# Side-chain replacements in a minibinder for 2-C-methyl-D-erythritol 4-phosphate cytidylyltransferase

The target is 2-C-methyl-D-erythritol 4-phosphate cytidylyltransferase from Gammaproteobacteria.

Target sequence: MINGRQGGILAMPVKDTMKRAVSGEQSIAHTVERNELWHALTPQMFPLELLNDCMTRAIDEGVALTDEASALEHCGFHPLLVAGRSDNIKVTRPEDLALATFYLTQPFLPTNK

Starting binder sequence: PPDRFLLIFRGYNLLLEREDDDTFRLVDDPDARFTFNPDGTLTFTRNDGYAVTMDMDKDAFRELLRAVLN

Every structure and binding outcome described here is a computational prediction, not a measurement.

Candidate 1. Tyr50Ile/Asn70Asp alters the binder's sixth strand and C-terminus. Tyr50 rests against target Leu99 and Tyr103 and hydrogen-bonds to the backbone of Ala100, while Asn70 grazes target Arg5. What the pair does, in the prediction, is leave binding about as it was. Ile50 keeps both nonpolar contacts without the hydrogen bond, which suggests that the bond is dispensable, and Asp70 stays peripheral. The starting design remains the current lead.

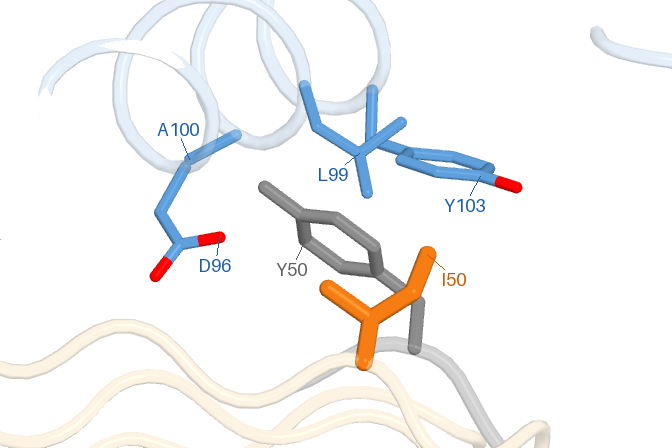
Tyr50Ile near target Asp96, Leu99, Ala100 and Tyr103, with the old side chain gray, the new one orange and target residues blue. The close-ups each come from a single predicted structure, whose polar contacts are dashed; the discussion ignores those that don't recur across predictions.

Candidate 2. Ala67Pro falls in the binder's helix, where Ala67 makes backbone hydrogen bonds with target Gln6 and Gly7 and lies against Gly7 and Leu80. The binder bearing it is predicted to hold the target less well than the current lead. Pro67 only brushes target Arg5, and binder Val68 leaves target Met45. Proline lacks an amide hydrogen and distorts helices, which probably spoils the backbone pairing.

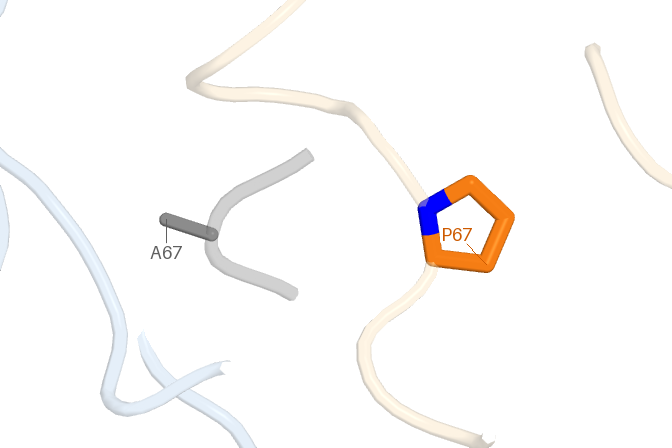
Ala67Pro, with the old binder laid onto the new pose and no target residue near enough to draw.

Candidate 3. Phe9Tyr/Asp48Glu changes a first-strand residue that contacts target Pro43 and Ile89, and a loop residue at the fringe of target Tyr103. With both in place, the target is predicted to be engaged less well than by the current lead. Tyr9 keeps its partners and adds target Leu97, while Glu48 makes no lasting contact. Binder Arg10 gains a salt bridge with target Asp87, and binder Asp57 loses its backbone bond to target Asn88. The new hydroxyl may suit its nonpolar neighbors poorly, but the two replacements cannot be separated.

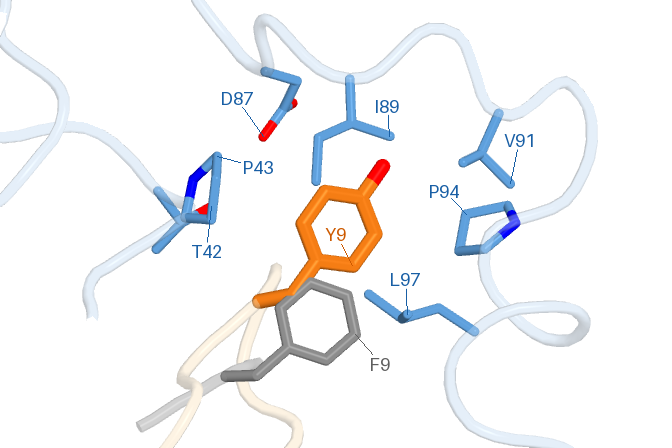
Phe9Tyr among target residues including Pro43, Ile89 and Leu97.

Candidate 4. Asn13Met replaces a second-strand residue that just reaches target Glu68. It is predicted to be roughly neutral for binding. Met13 skims target Glu68 and Leu109, and nonpolar contacts elsewhere are both gained and lost. An uncharged, greasy side chain presumably has little to offer the nearby carboxylate.

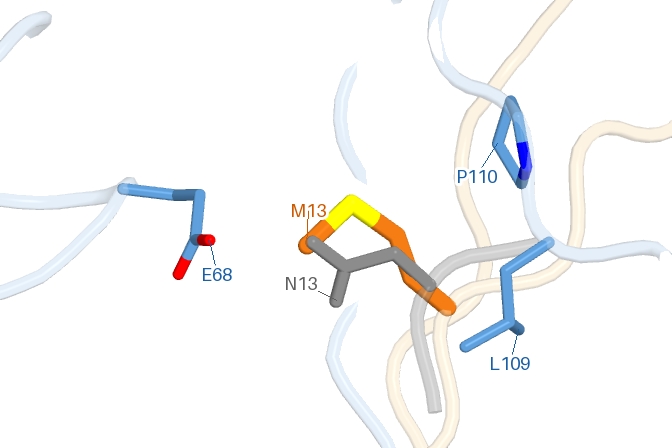
Asn13Met beside target Glu68, Leu109 and Pro110.

Candidate 5. Leu14Glu/Asp55Glu affects the second strand, where Leu14 has no stable target partner, and a loop, where Asp55 lies against target Lys90 and pairs with its backbone. The pair weakens predicted affinity. Glu55 preserves those interactions, Glu14 finds no partner, and the backbone bond from binder Asp57 to target Asn88 disappears. Putting a charge in place of leucine is the more drastic change and may be the costlier, though the contacts do not settle this.

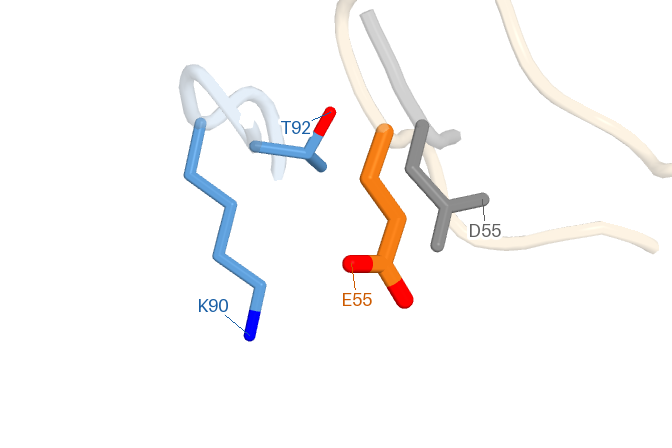
Asp55Glu beside target Lys90 and Thr92.

Candidate 6. Phe5His/Thr53Ala alters the first strand, where Phe5 covers target Met45 and Pro47, and the sixth, where Thr53 lightly meets target Thr92. Their computed effect is to reduce binding sharply. His5 keeps the same neighbors and Ala53 skims target residues 90 to 92, but binder residues 55 to 57 lose backbone bonds to target Lys90 and Asn88 and contact with Ile89. Histidine is more polar than phenylalanine, and alanine favors strands less than threonine, so either could contribute.

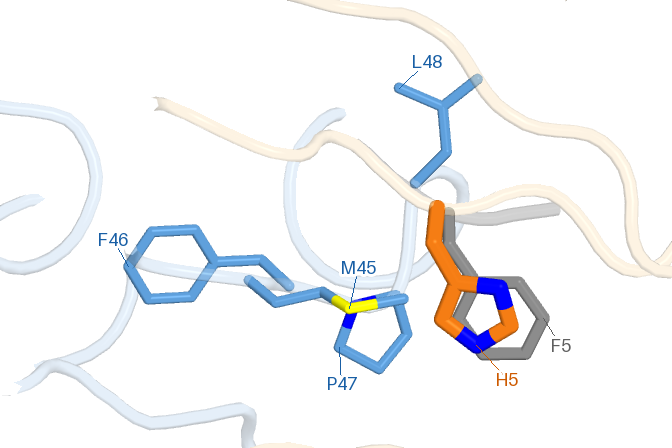
Phe5His beside target Met45, Phe46, Pro47 and Leu48.

Candidate 7. Asn70Phe changes the binder's C-terminal residue, which has only glancing contact with target Arg5. The binder bearing it is expected to hold the target about as well as the current lead. Phe70 merely brushes target Gly4 and Arg5, as aspartate did, so the position seems too peripheral for its chemistry to matter much.

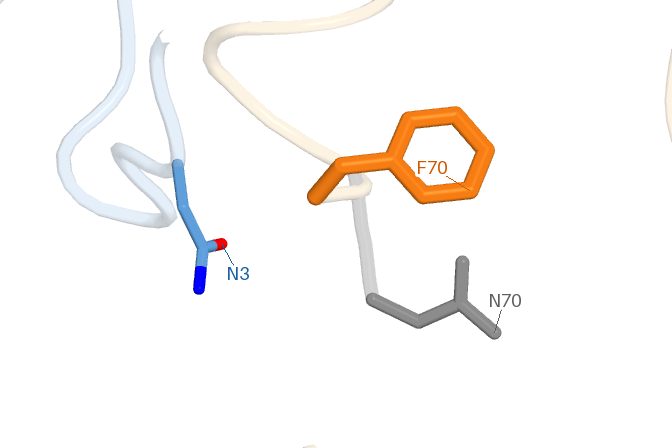
Asn70Phe near target Asn3, with the old binder laid onto the new pose.

Candidate 8. Pro1Arg changes the binder's N-terminus, which makes no persistent contact with the target. With it in place, modelled engagement is about equal to that of the current lead. Arg1 also finds no partner. Binder Asp57 again loses its bond to target Asn88, so that loss alone is unlikely to explain the earlier setbacks.

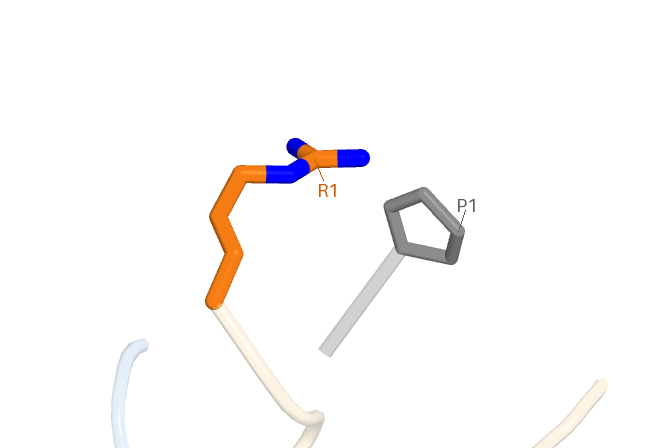
Pro1Arg, with the old binder laid onto the new pose and no target residue within drawing range.

Candidate 9. Asn13Arg/Asn37Gln combines a second-strand position at the edge of target Glu68 with a fourth-strand position that has no regular target contact. The pair is a predicted gain for binding and becomes the current lead. Arg13 forms a salt bridge with target Glu68, while Gln37 remains uninvolved. In the binder's helix, Phe61 and Leu64 gain contacts with target Met45 and Val82, and the Val68 backbone bonds to target Arg5. Charge pairing is the likeliest explanation, since methionine at position 13 brings no benefit, although neither replacement is tested alone.

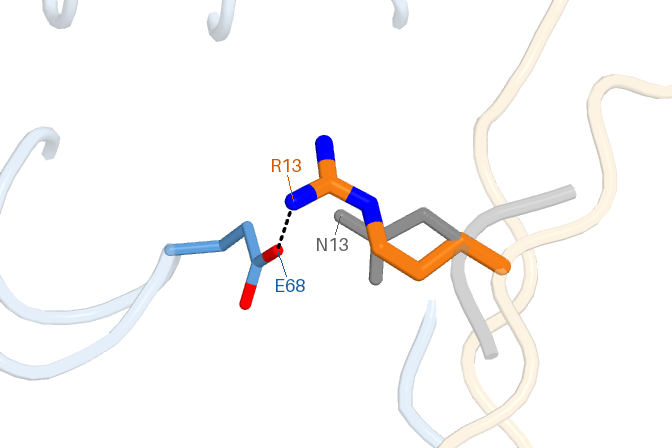
Asn13Arg beside target Glu68.

Candidate 10. Glu63Tyr replaces a helix residue that leans on target Val82. It lowers predicted affinity relative to the current lead. Tyr63 still meets target Val82, but binder Ala67 and Val68 lose their hydrogen bonds to target Gly7 and Arg5. The bulky ring may nudge the helix out of position, costing bonds a turn away.

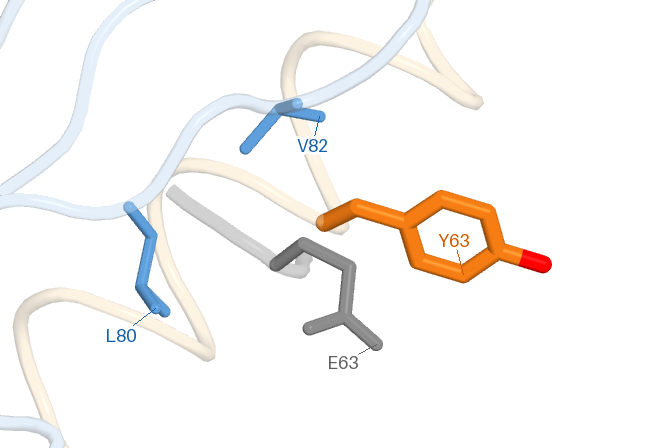
Glu63Tyr next to target Leu80 and Val82.

Candidate 11. Asp55Glu/Asp57Glu lengthens two acidic loop residues. In the current lead, Asp55 pairs with the backbone of target Lys90, and Asp57 has no consistent partner. Together the replacements leave computed binding essentially unchanged. Glu55 keeps the backbone bond, which needs no particular side chain, and Glu57 just reaches target Gly84 and Arg85. This tolerance points tentatively to Leu14Glu as the liability in candidate 5.

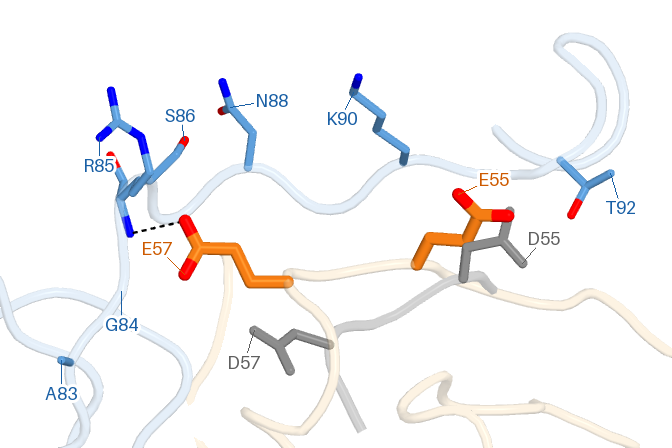
Asp55Glu/Asp57Glu near target Gly84, Arg85, Asn88 and Lys90.

Candidate 12. Phe9Asp replaces a first-strand ring that, in the current lead, rests on target Ile89. The resulting binder is predicted to hold the target about as well as that lead. Asp9 retains contact with target Ile89 and adds a hydrogen bond to Thr42, which may offset the smaller nonpolar surface. Polarity as such therefore seems acceptable here, and any cost of tyrosine in candidate 3 is more plausibly one of size or geometry.

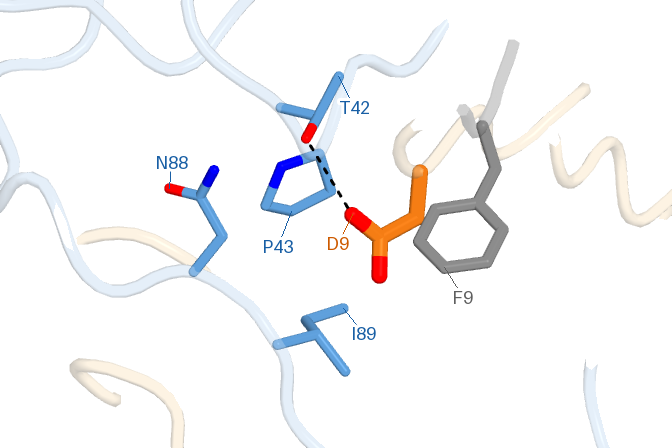
Phe9Asp beside target Thr42, Pro43, Asn88 and Ile89.

Candidate 13. Pro30His/Val68Leu alters a loop residue with no settled target contact and a helix residue that nestles against target Met45, Phe46 and Pro47, its backbone bonded to target Arg5. With both in place, the target is predicted to be engaged less well than by the current lead. His30 stays out of contact, and Leu68 retains only target Met45. Binder Thr53 also loses its backbone bond to target Thr92. Leucine probably fits the valine's niche poorly, although losing the loop's proline could also matter.

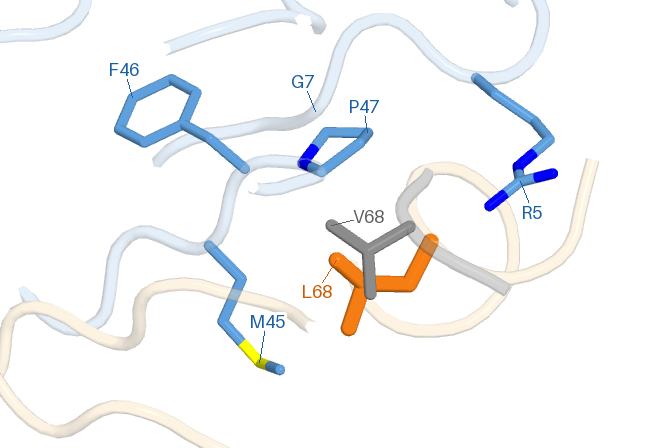
Val68Leu near target Arg5, Gly7, Met45, Phe46 and Pro47.

Candidate 14. Asp28Trp changes a loop residue that grazes target Phe108. It is approximately binding-neutral in the prediction. Trp28 settles against target Gln106, but a large ring on this polar residue, apparently at the rim of the interface, seems to add little. The current lead is retained.

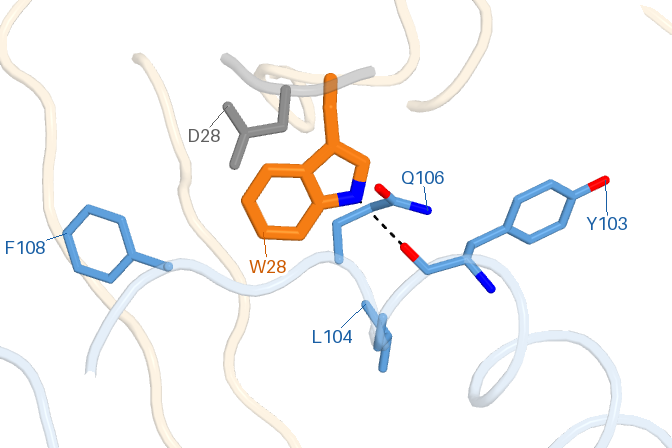
Asp28Trp near target Tyr103, Leu104, Gln106 and Phe108.

Candidate 15. Leu14Tyr replaces a second-strand residue that, in the current lead, contacts target Leu104. It improves predicted affinity and is carried forward with Asn13Arg/Asn37Gln as the new lead. Tyr14 keeps the same partner. Binder Phe24 and Phe36 now meet target Met45 in place of binder Phe61 and Leu65, and binder Phe5 regains target Pro47. The broad ring may cover the target's leucine better, a nonpolar role that glutamate would fill poorly.

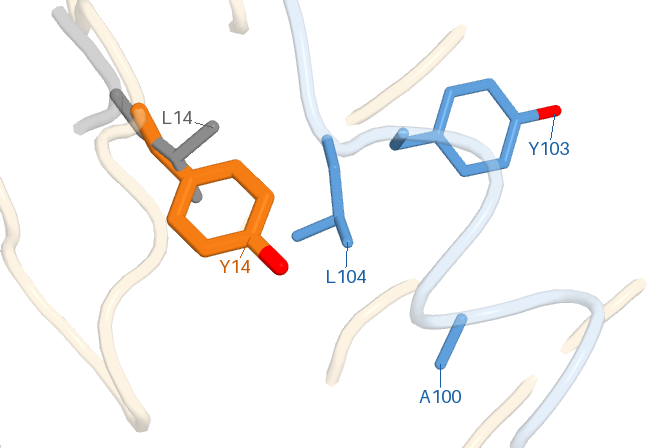
Leu14Tyr beside target Ala100, Tyr103 and Leu104.

Candidate 16. Met56Ile/Ala60Glu alters a loop residue lying on target Leu10 and Pro43, and a helix residue that skims target Leu10 and Val82. Their modelled effect is to reduce binding. Ile56 keeps only target Pro43, while Glu60 contacts target Leu10 and Gly84 and hydrogen-bonds to the backbone of Arg85. The binder sits differently on the target, and binder Met54 leaves target Ile89. The branched isoleucine may lack methionine's reach, or the larger glutamate may displace the helix.

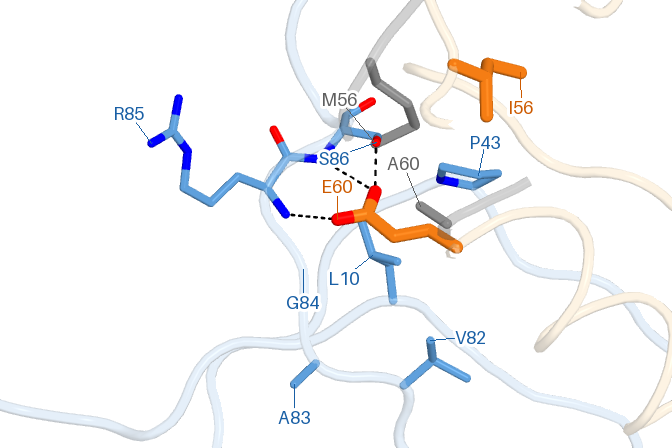
Met56Ile/Ala60Glu near target Leu10, Pro43, Val82, Gly84 and Arg85.

Candidate 17. Leu6Ala/Phe9Asp changes two first-strand residues. Leu6 pairs with the backbone of target Phe46 and touches Leu51, while Phe9 contacts target Pro43 and Ile89. The binder bearing both is predicted to hold the target less well than the current lead. Ala6 keeps the backbone bond but loses target Leu51, and Asp9 trades its nonpolar contacts for a hydrogen bond to target Thr42. Because Phe9Asp alone is tolerated in the previous lead, shortening Leu6 is the likelier cause.

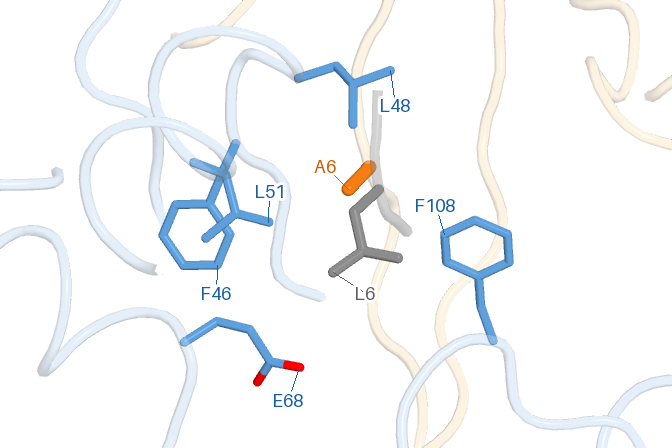
Leu6Ala among target residues including Phe46, Leu48 and Leu51.

Candidate 18. Arg4Ala shortens a first-strand residue that lies against target Leu48 and pairs with its backbone. With it in place, computed engagement falls below that of the current lead. Ala4 keeps both interactions, though binder Phe5 leaves target Pro47 and the contacts around target Met45 rearrange. The contacts give no clear explanation; arginine's long side chain may help cover the leucine or steady the strand.

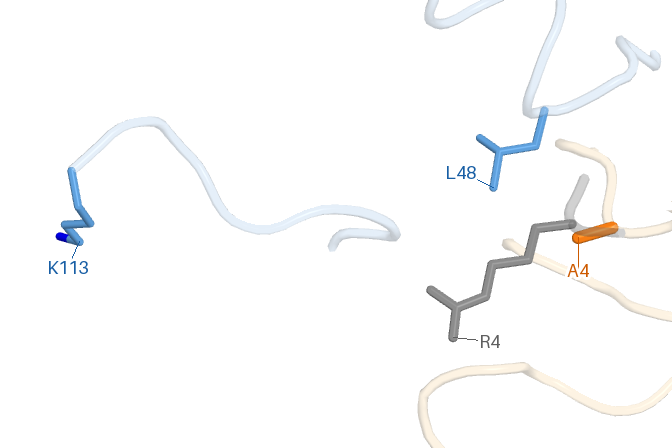
Arg4Ala near target Leu48 and Lys113.

Candidate 19. Tyr12Leu replaces a second-strand residue in marginal contact with target Leu104. It is predicted to be about neutral for binding, and the current lead stands. Leu12 lies against target Thr105 and Gln106, and binder Tyr14 gains a hydrogen bond to the backbone of target Leu104. Binder Leu64, however, loses target Gln44 and Met45, so gains and losses may cancel.

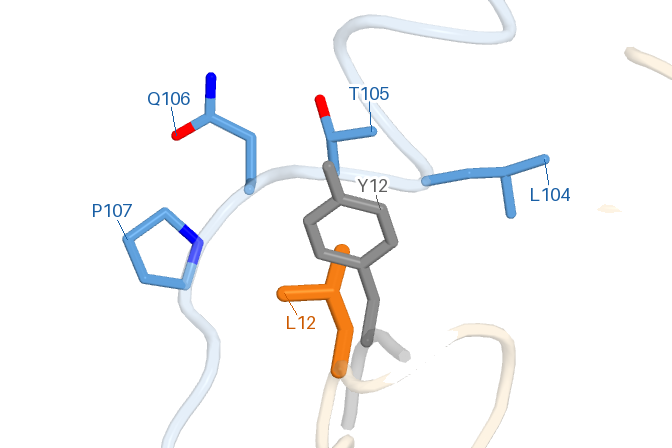
Tyr12Leu beside target Leu104, Thr105, Gln106 and Pro107.

The best design overall is candidate 15, which carries Asn13Arg/Leu14Tyr/Asn37Gln. It is predicted to bind far better than the starting design, and its interface is modelled with confidence.

Final binder sequence: PPDRFLLIFRGYRYLLEREDDDTFRLVDDPDARFTFQPDGTLTFTRNDGYAVTMDMDKDAFRELLRAVLN

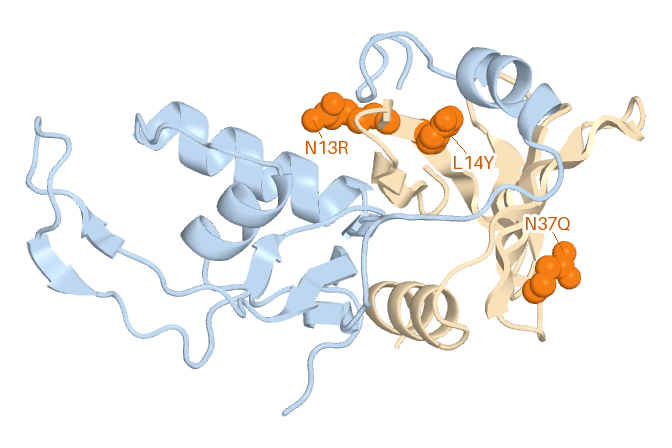
The final complex, with the target pale blue, the binder pale orange and the side chains that differ from the start shown as orange spheres.

The predictions favor a binder that pairs with the target's exposed backbone and covers the nonpolar surface beside it. Binder Arg4, Leu6 and Ile8 pair with target Leu48, Phe46 and Gln44, while binder Thr53 and Asp55 pair with target Thr92 and Lys90. Along the first strand, the preferred choices are arginine over alanine at position 4 and, less certainly, phenylalanine at 5 for target Met45 and Pro47, and leucine at 6 for target Leu51. In the helix, binder Leu64 covers target residues 43 to 45, a small Ala67 lies close to target Gly7, and a compact Val68 fits against target Met45 and Phe46.

The predicted gains come with a positive side chain at binder position 13, facing target Glu68, and an aromatic one at 14, against target Leu104. Binder positions 1, 12, 28, 50 and 70 accept the replacements tried without benefit, as do position 9 with aspartate and positions 55 and 57 with glutamate. The predictions argue against proline at 67, tyrosine at 63 and alanine at 4. On evidence from paired replacements only, they also discourage alanine at 6, glutamate at 14, leucine at 68, Phe9Tyr/Asp48Glu, Met56Ile/Ala60Glu and, most strongly, Phe5His/Thr53Ala.